# Side-chain replacements in a helical minibinder against MraZ

The binder covered a broad surface of the bacterial transcriptional regulator MraZ: a floor of largely hydrophobic strands and loops, bordered by an N-terminal helical stretch and the C-terminal helical region. What is described here as an effect on binding was computed rather than measured, as were all the structures.

Target sequence: MYLVQSGKKWDNISFELDQADMLIGRSDSKIDEKNRISFPKKFRKELGDNLIVTQGFEGSLIVISKDQLKLLLEGTEGKPIIDKAARETERFLLGSAEEVKLDDKGRFIIPEHLRKYANLSQEVSCLGIIRYVQIWDKKQWEEHNKELIENIEPITEKLSDDPSRGSGQAK

Starting binder, 69 residues: SEYEKAMKIALELVSGAAERFKNGETLKEVVRAVLKKLEKINSGSGMLELEIIPLAVDSVMTRYEKLNS

Backbone model:
Amino acid sequence: MYLVQSGKKWDNISFELDQADMLIGRSDSKIDEKNRISFPKKFRKELGDNLIVTQGFEGSLIVISKDQLKLLLEGTEGKPIIDKAARETERFLLGSAEEVKLDDKGRFIIPEHLRKYANLSQEVSCLGIIRYVQIWDKKQWEEHNKELIENIEPITEKLSDDPSRGSGQAK
Amino acid sequence: SEYEKAMKIALELVSGAAERFKNGETLKEVVRAVLKKLEKINSGSGMLELEIIPLAVDSVMTRYEKLNS
Repeated sequence: MYLVQSGKKWDNISFELDQADMLIGRSDSKIDEKNRISFPKKFRKELGDNLIVTQGFEGSLIVISKDQLKLLLEGTEGKPIIDKAARETERFLLGSAEEVKLDDKGRFIIPEHLRKYANLSQEVSCLGIIRYVQIWDKKQWEEHNKELIENIEPITEKLSDDPSRGSGQAK
Repeated sequence: SEYEKAMKIALELVSGAAERFKNGETLKEVVRAVLKKLEKINSGSGMLELEIIPLAVDSVMTRYEKLNS
């Protein structure tokens, strides 16, 4: 069963993965003196030239196309419990969202309030997350990545596909 | 906290990723496997793509880079 309690979100992800055009991988980049990021070439083809940038979680930014943002938000609609979370998600994403346009050299200006939210310096890391790109300050990404590495525990991995309770080791 | 809960779920979803890489699976194939596990889990919220998926994908990429660096 797909995770479709709130809409089309999961069905769209599955179809995109079958087409093998998911955004994935990391690319470091720089922000110039005019606050333009050189957006990685490997993500430009899939996202197009007219993008939305907004705040993400943990001090990251999200770069996404309008069409994909609409699909992402549609995945949060419909259920009474989800309605509260959906409105909080919409407020979080749309309240800080700005349209940006890639120039001929694949750059766009990151709006000031988003640069401040993400504490961006001149070096950034861009990560493909299937349908959108995260932008992190590179040092903050390294701290986040360190946390991910420290939670990787080879001796605690299990071969079991046991579900949903949040512990892969417990039965 | 919501972040710690999402991280715990993400790390469970990515269990076994290192073995899959050692067995020759590509980054895209392992991400597909993680997302398929996610299909089996009732997350109960509509914020799945915004919180759990990025953490899971970041964790898969981190394991990939560590094993192939």

Binder helix 4 ran across target F57, I129 and W141. Helix 3 lay against target W10, L17, M22 and I24, while helix 1 reached target E58, E147, L148 and N151. Each mutant was compared with the working design, the best binder up to that point, and its replacements were carried forward only where stated.

## Helices 3 and 4 along the target's surface

The first mutant was E39M+I41V+R63I. Binder E39 had hydrogen-bonded to and rested against target W10, I41 had no steady partner, and R63 had touched target I152. The combination was predicted to be damaging. No reliable pose emerged, so the loss could not be traced to a particular contact.

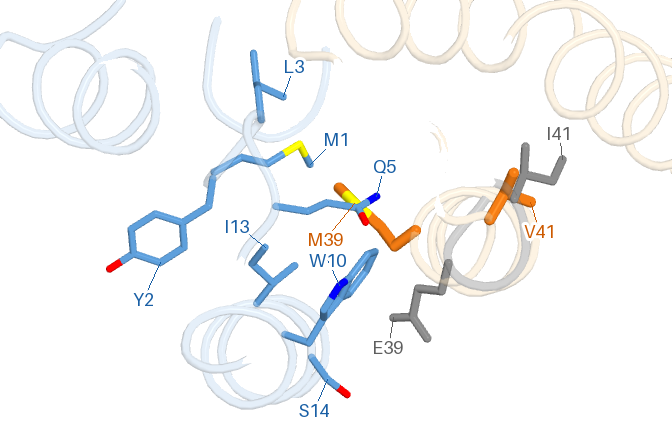
E39M and I41V near target W10, I13 and S14, with old side chains in gray, new ones in orange and target residues in blue. In every panel, a dashed line is a polar contact in that particular model; the text follows the consensus of the predictions, so the two can differ.

K28R changed a helix 3 lysine that lay against target M22 and I24. The modelled interaction got much weaker, and the binder could not be placed with confidence. Since the charge was conserved, the bulkier guanidinium group may have suited this hydrophobic loop poorly.

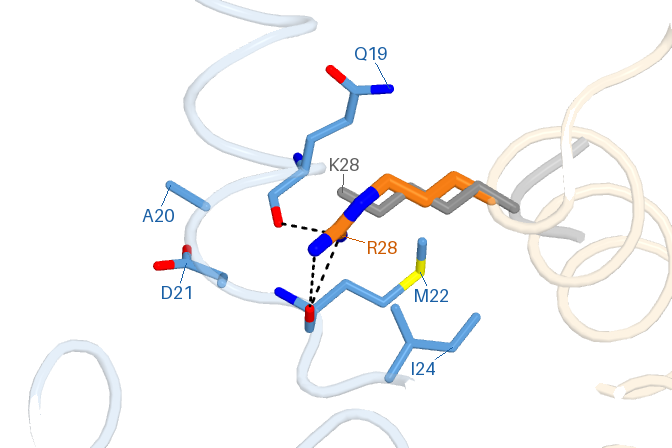
K28R beside target D21, M22 and I24.

In R32K+L55F+M61L, the old arginine had grazed target L17 and M22, the leucine had grazed target H144 and L148, and the methionine had rested on target I24, G25 and L127. These replacements were expected to reduce affinity. The binder's placement was uncertain, leaving the cause unresolved.

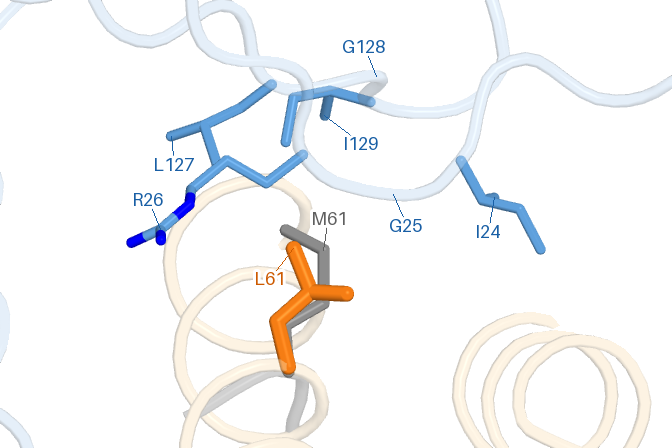
M61L among target I24, G25, R26 and L127.

E39R+I41V+G46N altered the glutamate bonded to target W10, the isoleucine with no steady partner, and a helix 4 glycine that just reached target T76. It was predicted to be severely damaging. There was no dependable pose from which to assign blame.

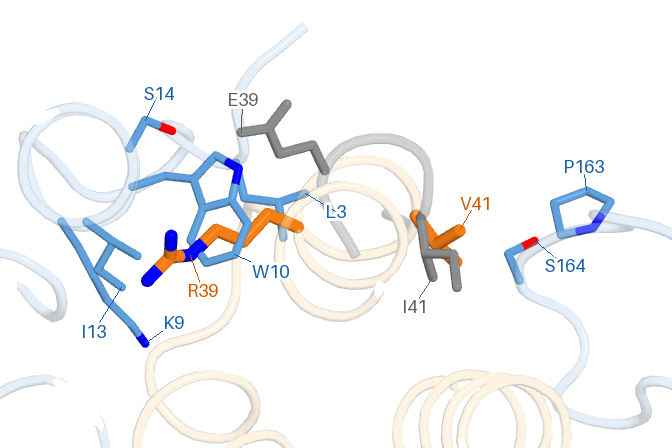
E39R and I41V, laid onto the earlier design's pose, near target K9, W10 and I13.

D58Q replaced an aspartate in the middle of helix 4 that had leaned on target W141. The modelled interface improved greatly, and this mutant became the working design. Glutamine kept that contact, reached target L127 and hydrogen-bonded to target Q134 and H144. Its extra methylene probably brought the amide within reach of these partners, while its neutrality avoided placing a charge among hydrophobic residues. Elsewhere, binder E49 gained target W10 and binder M61 lost target I24.

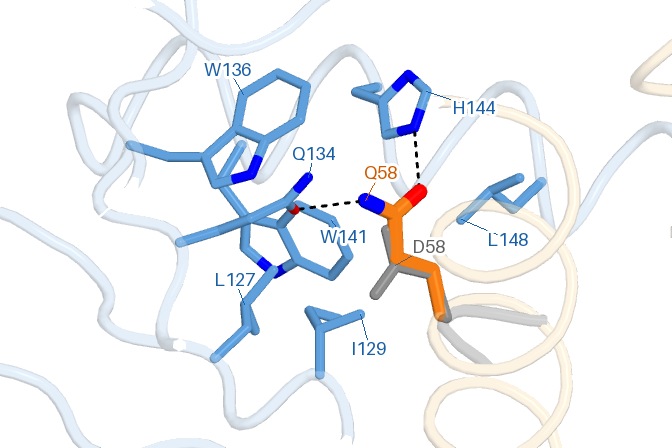
D58Q among target L127, Q134, W141 and H144.

M7S+V31M+R63G spanned three helices: binder M7 had touched target L148, V31 target M22 and I24, and R63 target I152. The modelled interaction got weaker. In a shifted pose, binder S7 had no steady contact, M31 exchanged target I24 for I130, and G63 only brushed target I155 and T156. Binder Y3 also left target E147. Shortening side chains that faced the target's C-terminal region may have loosened that edge.

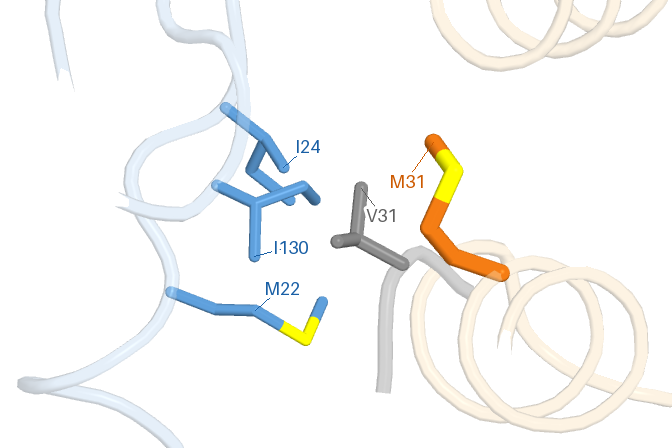
V31M beside target M22, I24 and I130.

## Around target F57, E58 and the C-terminal flank

E51Q neutralized a binder glutamate that rested on target F57, close to the like charge of target E58. It was predicted to be tolerated, with little net change. Glutamine kept the ring contact and hydrogen-bonded to target E58; why this apparently better pairing brought no gain was unclear.

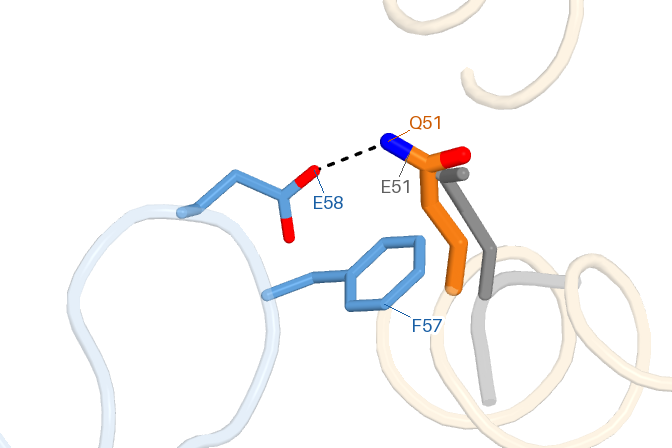
E51Q next to target F57 and E58.

E39R+Q58E+S59M changed the glutamate on target W10, the glutamine bonded to target Q134 and H144, and a serine grazing target L148. The modelled interface deteriorated sharply. The pose moved, and although M59 reached target L148 and I152, binder Y3 lost target E58 and E147. The new glutamate at binder position 58 kept the hydrogen bonds but lay near the target's own E58, and binder R39 approached target R131. Repulsion at either site may have outweighed the added packing.

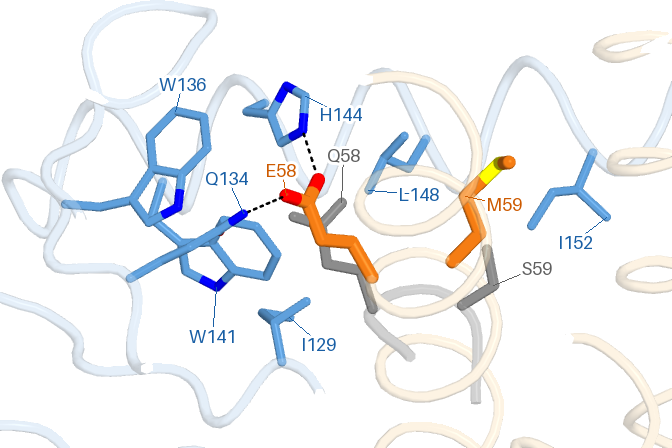
Q58E and S59M with target Q134, W141, H144, L148 and I152.

Before Y3N+L50V+T62Y, binder Y3 had touched target E58 and bonded to target E147. Binder L50 had sat on target F57, T89 and L93, and T62 had bonded to target N145 beside target I149. A large reduction in affinity was expected. With the pose shifted, binder N3 had no steady partner, V50 traded target T89 for I62, and Y62 kept target I149 without the hydrogen bond. Lost polar anchors were a plausible cause, though none was tested alone.

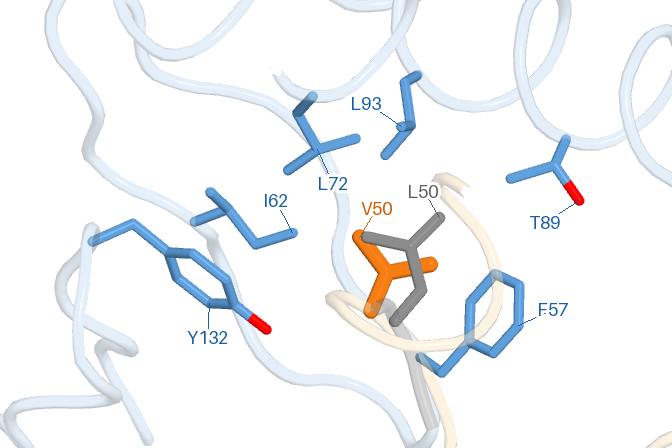
L50V among target F57, I62, T89 and L93.

Y3L+L27F+L48I replaced the same tyrosine, along with leucines lying on target I24 and W10, respectively. This mutant was predicted to be highly damaging. Binder L3 retained target E58 but not E147, F27 stayed on target I24, and I48 made no lasting contact. Leucine cannot supply tyrosine's hydroxyl, and a β-branched isoleucine may have reached the tryptophan less easily.

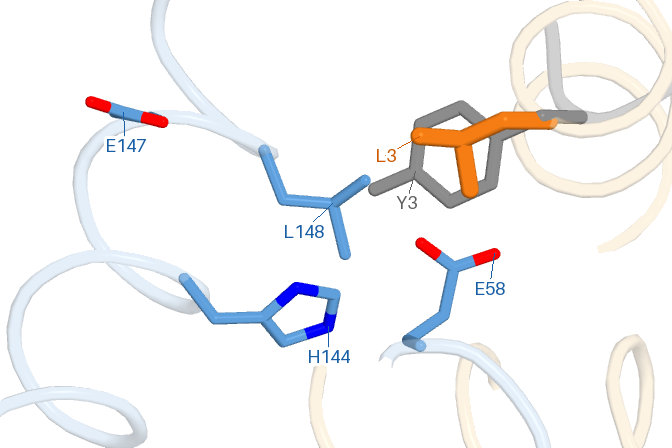
Y3L near target E58, H144 and E147.

For L35F+N42L+E51L, the old leucine had contacted target L17 and I130, the loop asparagine had no steady partner, and the glutamate lay on target F57. Predicted affinity fell. Binder F35 added target W10 and I13, L42 also met target W10, and L51 kept target F57. However, binder L48 lost the tryptophan, V31 lost target I24, and E49 lost a backbone hydrogen bond to target Y132. The added bulk may have displaced existing contacts.

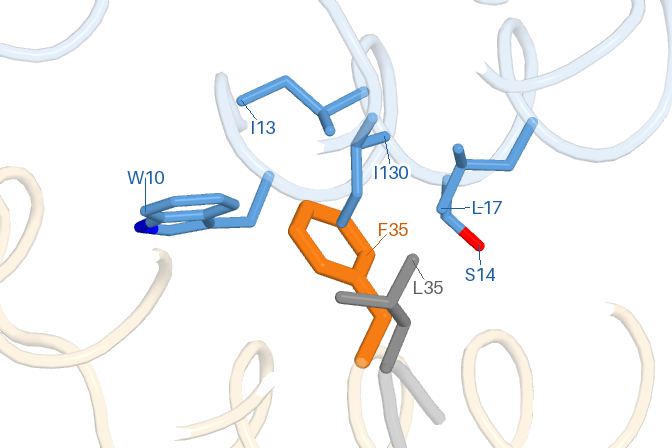
L35F among target W10, I13, L17 and I130.

E51T+P54M+S59Y altered helix 4 residues that had touched target F57, I129 and, faintly, L148. The modelled interaction stayed about as strong. Binder M54 reached target F57 and Q134, and Y59 covered target L148 and I152, but T51 scarcely met target F57 and Y3 lost target E147. Gains and losses may have cancelled.

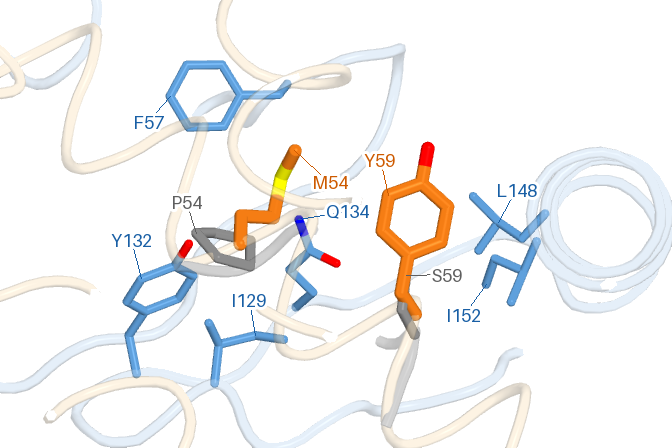
P54M and S59Y with target F57, Q134, L148 and I152.

## The ends of helix 4

G46S+E51Q+R63I changed a glycine with no steady contact, the glutamate near target F57 and E58, and the arginine on target I152. The combination was predicted to be advantageous and became the working design, retaining D58Q. In a shifted pose, binder S46 brushed target A85 and T89, Q51 kept target F57 without the charge conflict, and I63 lay against target I152 and T156. Binder M47 gained target T89 and M61 regained target I24, while L48 left target W10.

Less repulsion and a better hydrophobic fit may have acted together. No replacement could take sole credit, since E51Q alone had made little difference and R63I had also appeared in an unfavorable combination.

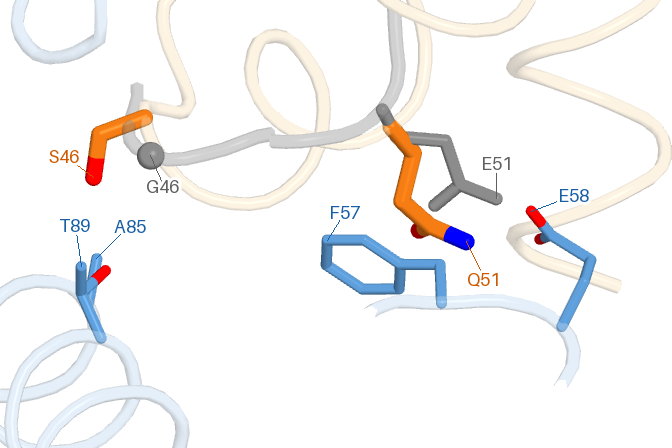
E51Q and G46S with target F57, E58, A85 and T89.

In L48E+S59F+K66E, the leucine had lacked a steady partner, the serine had touched target I152, and the lysine had grazed target I149. Affinity was expected to remain similar. The pose moved, binder F59 spread over target L148, N151 and I152, and E66 settled on target I149, while E48 stayed unengaged. That flank apparently had room for an aromatic ring without needing one.

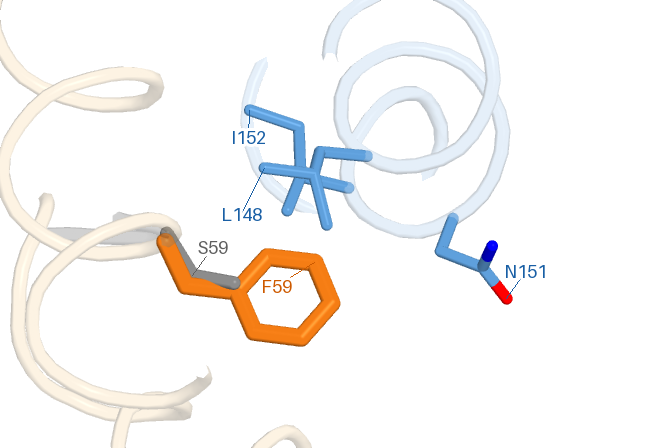
S59F against target L148, N151 and I152.

S46T added a methyl group to the serine that skimmed target A85 and T89. The modelled interface was essentially as good as before. Threonine met target T76 instead, suggesting that this peripheral site accepted either small hydroxyl side chain.

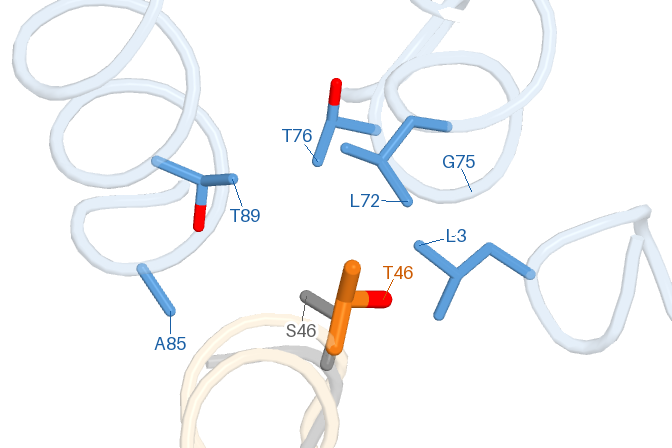
S46T near target T76, A85 and T89.

K66E alone reversed the charge of the lysine at the edge of target I149. It was predicted to be tolerated, without clear benefit. Glutamate made equally slight contact, so charge here probably mattered little. New contacts from binder A18 to target L159 and binder I53 to target W10 brought no evident advantage.

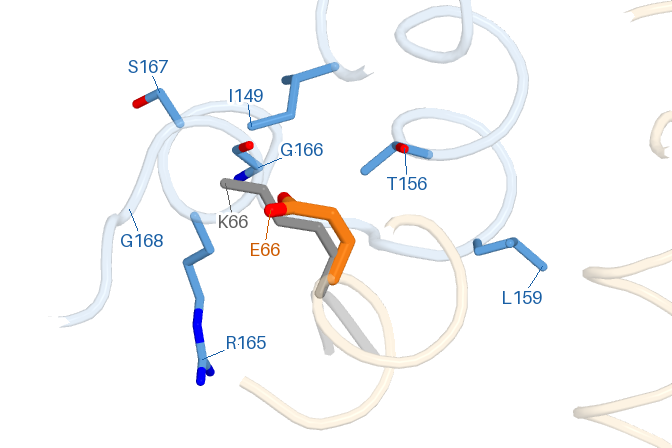
K66E near target I149, T156 and L159.

## Helix 4 over the target's strands

P54T replaced a proline in light contact with target I129, Y132 and Q134. Predicted affinity hardly moved. Threonine hydrogen-bonded to target Y132, and binder L35 and L38 reached target W10. The new bond may only have repaid the cost of taking its polar groups out of water.

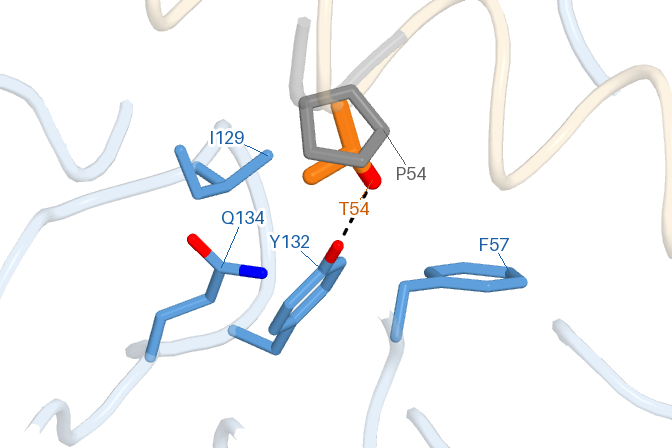
P54T beside target I129, Y132 and Q134.

L27F+P54N+E65P changed that proline, the leucine on target I24, and the glutamate in a salt bridge with target R26. The modelled interface deteriorated. Binder F27 kept target I24 and N54 bonded to target Y132, but P65 had no steady contact and M61 lost target I24. Losing the salt bridge and putting proline near the helix end were plausible causes, although neither was isolated.

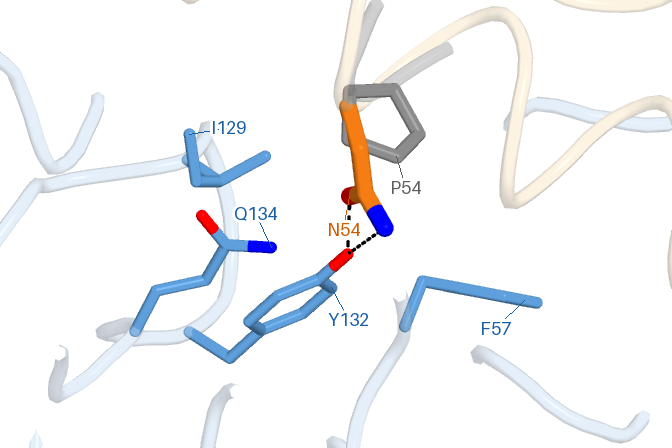
P54N with target F57, I129, Y132 and Q134.

With E49R+L50V+Q58I, the old glutamate had no steady partner, the leucine had rested on target F57 and T89, and the glutamine had bonded to target Q134 and H144 beside target W141. The modelled interaction became far weaker. Binder R49 only brushed target N12, V50 lost target T89, and Y3 left target E147. Binder I58 contacted target L127, I129, W141 and L148, but this hydrophobic packing probably could not make up for the missing amide hydrogen bonds and the shorter side chain at position 50.

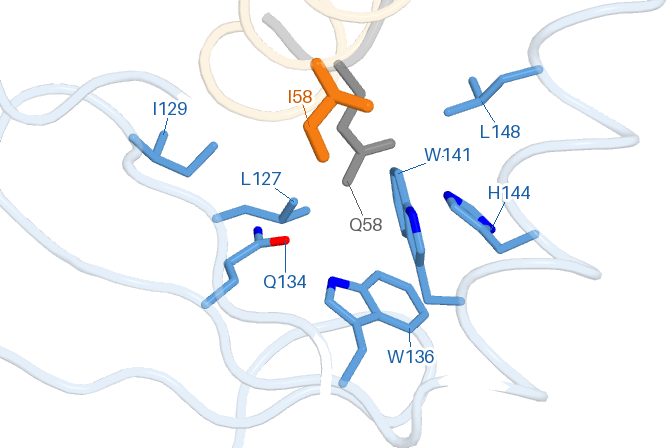
Q58I among target L127, I129, Q134, W141 and H144.

## The whole interface

The best design overall was G46S+E51Q+D58Q+R63I. Its interface was confidently modelled and was predicted to be far better than that of the starting binder.

Final sequence: SEYEKAMKIALELVSGAAERFKNGETLKEVVRAVLKKLEKINSGSSMLELQIIPLAVQSVMTIYEKLNS

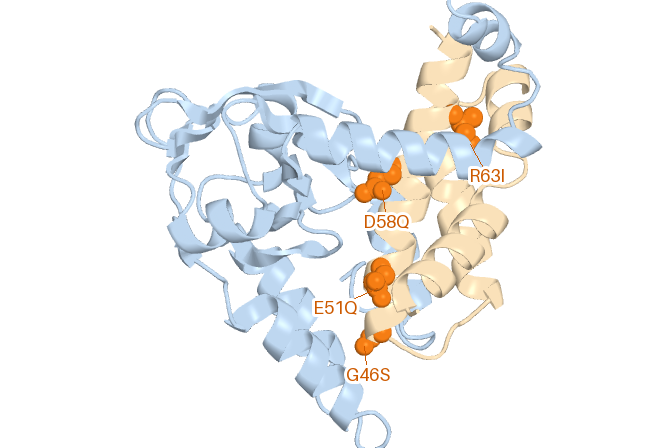
The final complex, with the target in pale blue, the binder in pale orange and side chains that differ from the start as orange spheres.

The predictions most clearly favored glutamine at binder position 58, a neutral amide long enough to bond to target Q134 and H144 while resting on target W141. Hydrophobic side chains carried much of the remaining interface: binder M47 and L50 on target F57 and T89, V57 and M61 over target L127, I129 and I130, and L27, V31 and L35 along target L17, M22 and I24. Binder M7 and I63 met target L148 and I152, respectively.

At the margins, the favored designs kept binder K28 against target M22 and I24, Y3 bonded to target E147, T62 bonded to target N145, and E65 paired with target R26. A small hydroxyl residue at binder position 46, a neutral amide at 51 and isoleucine at 63 were favored as a set, while positions 54, 59 and 66 accepted some variation without gain.

The predictions disfavored arginine at binder position 28 and aspartate at 58. With less certainty, because the replacements came in groups, they also argued against glutamate or isoleucine at 58, arginine at 39, valine at 50, extra bulk around target W10, and removal of the polar anchors at binder positions 3, 62 and 65.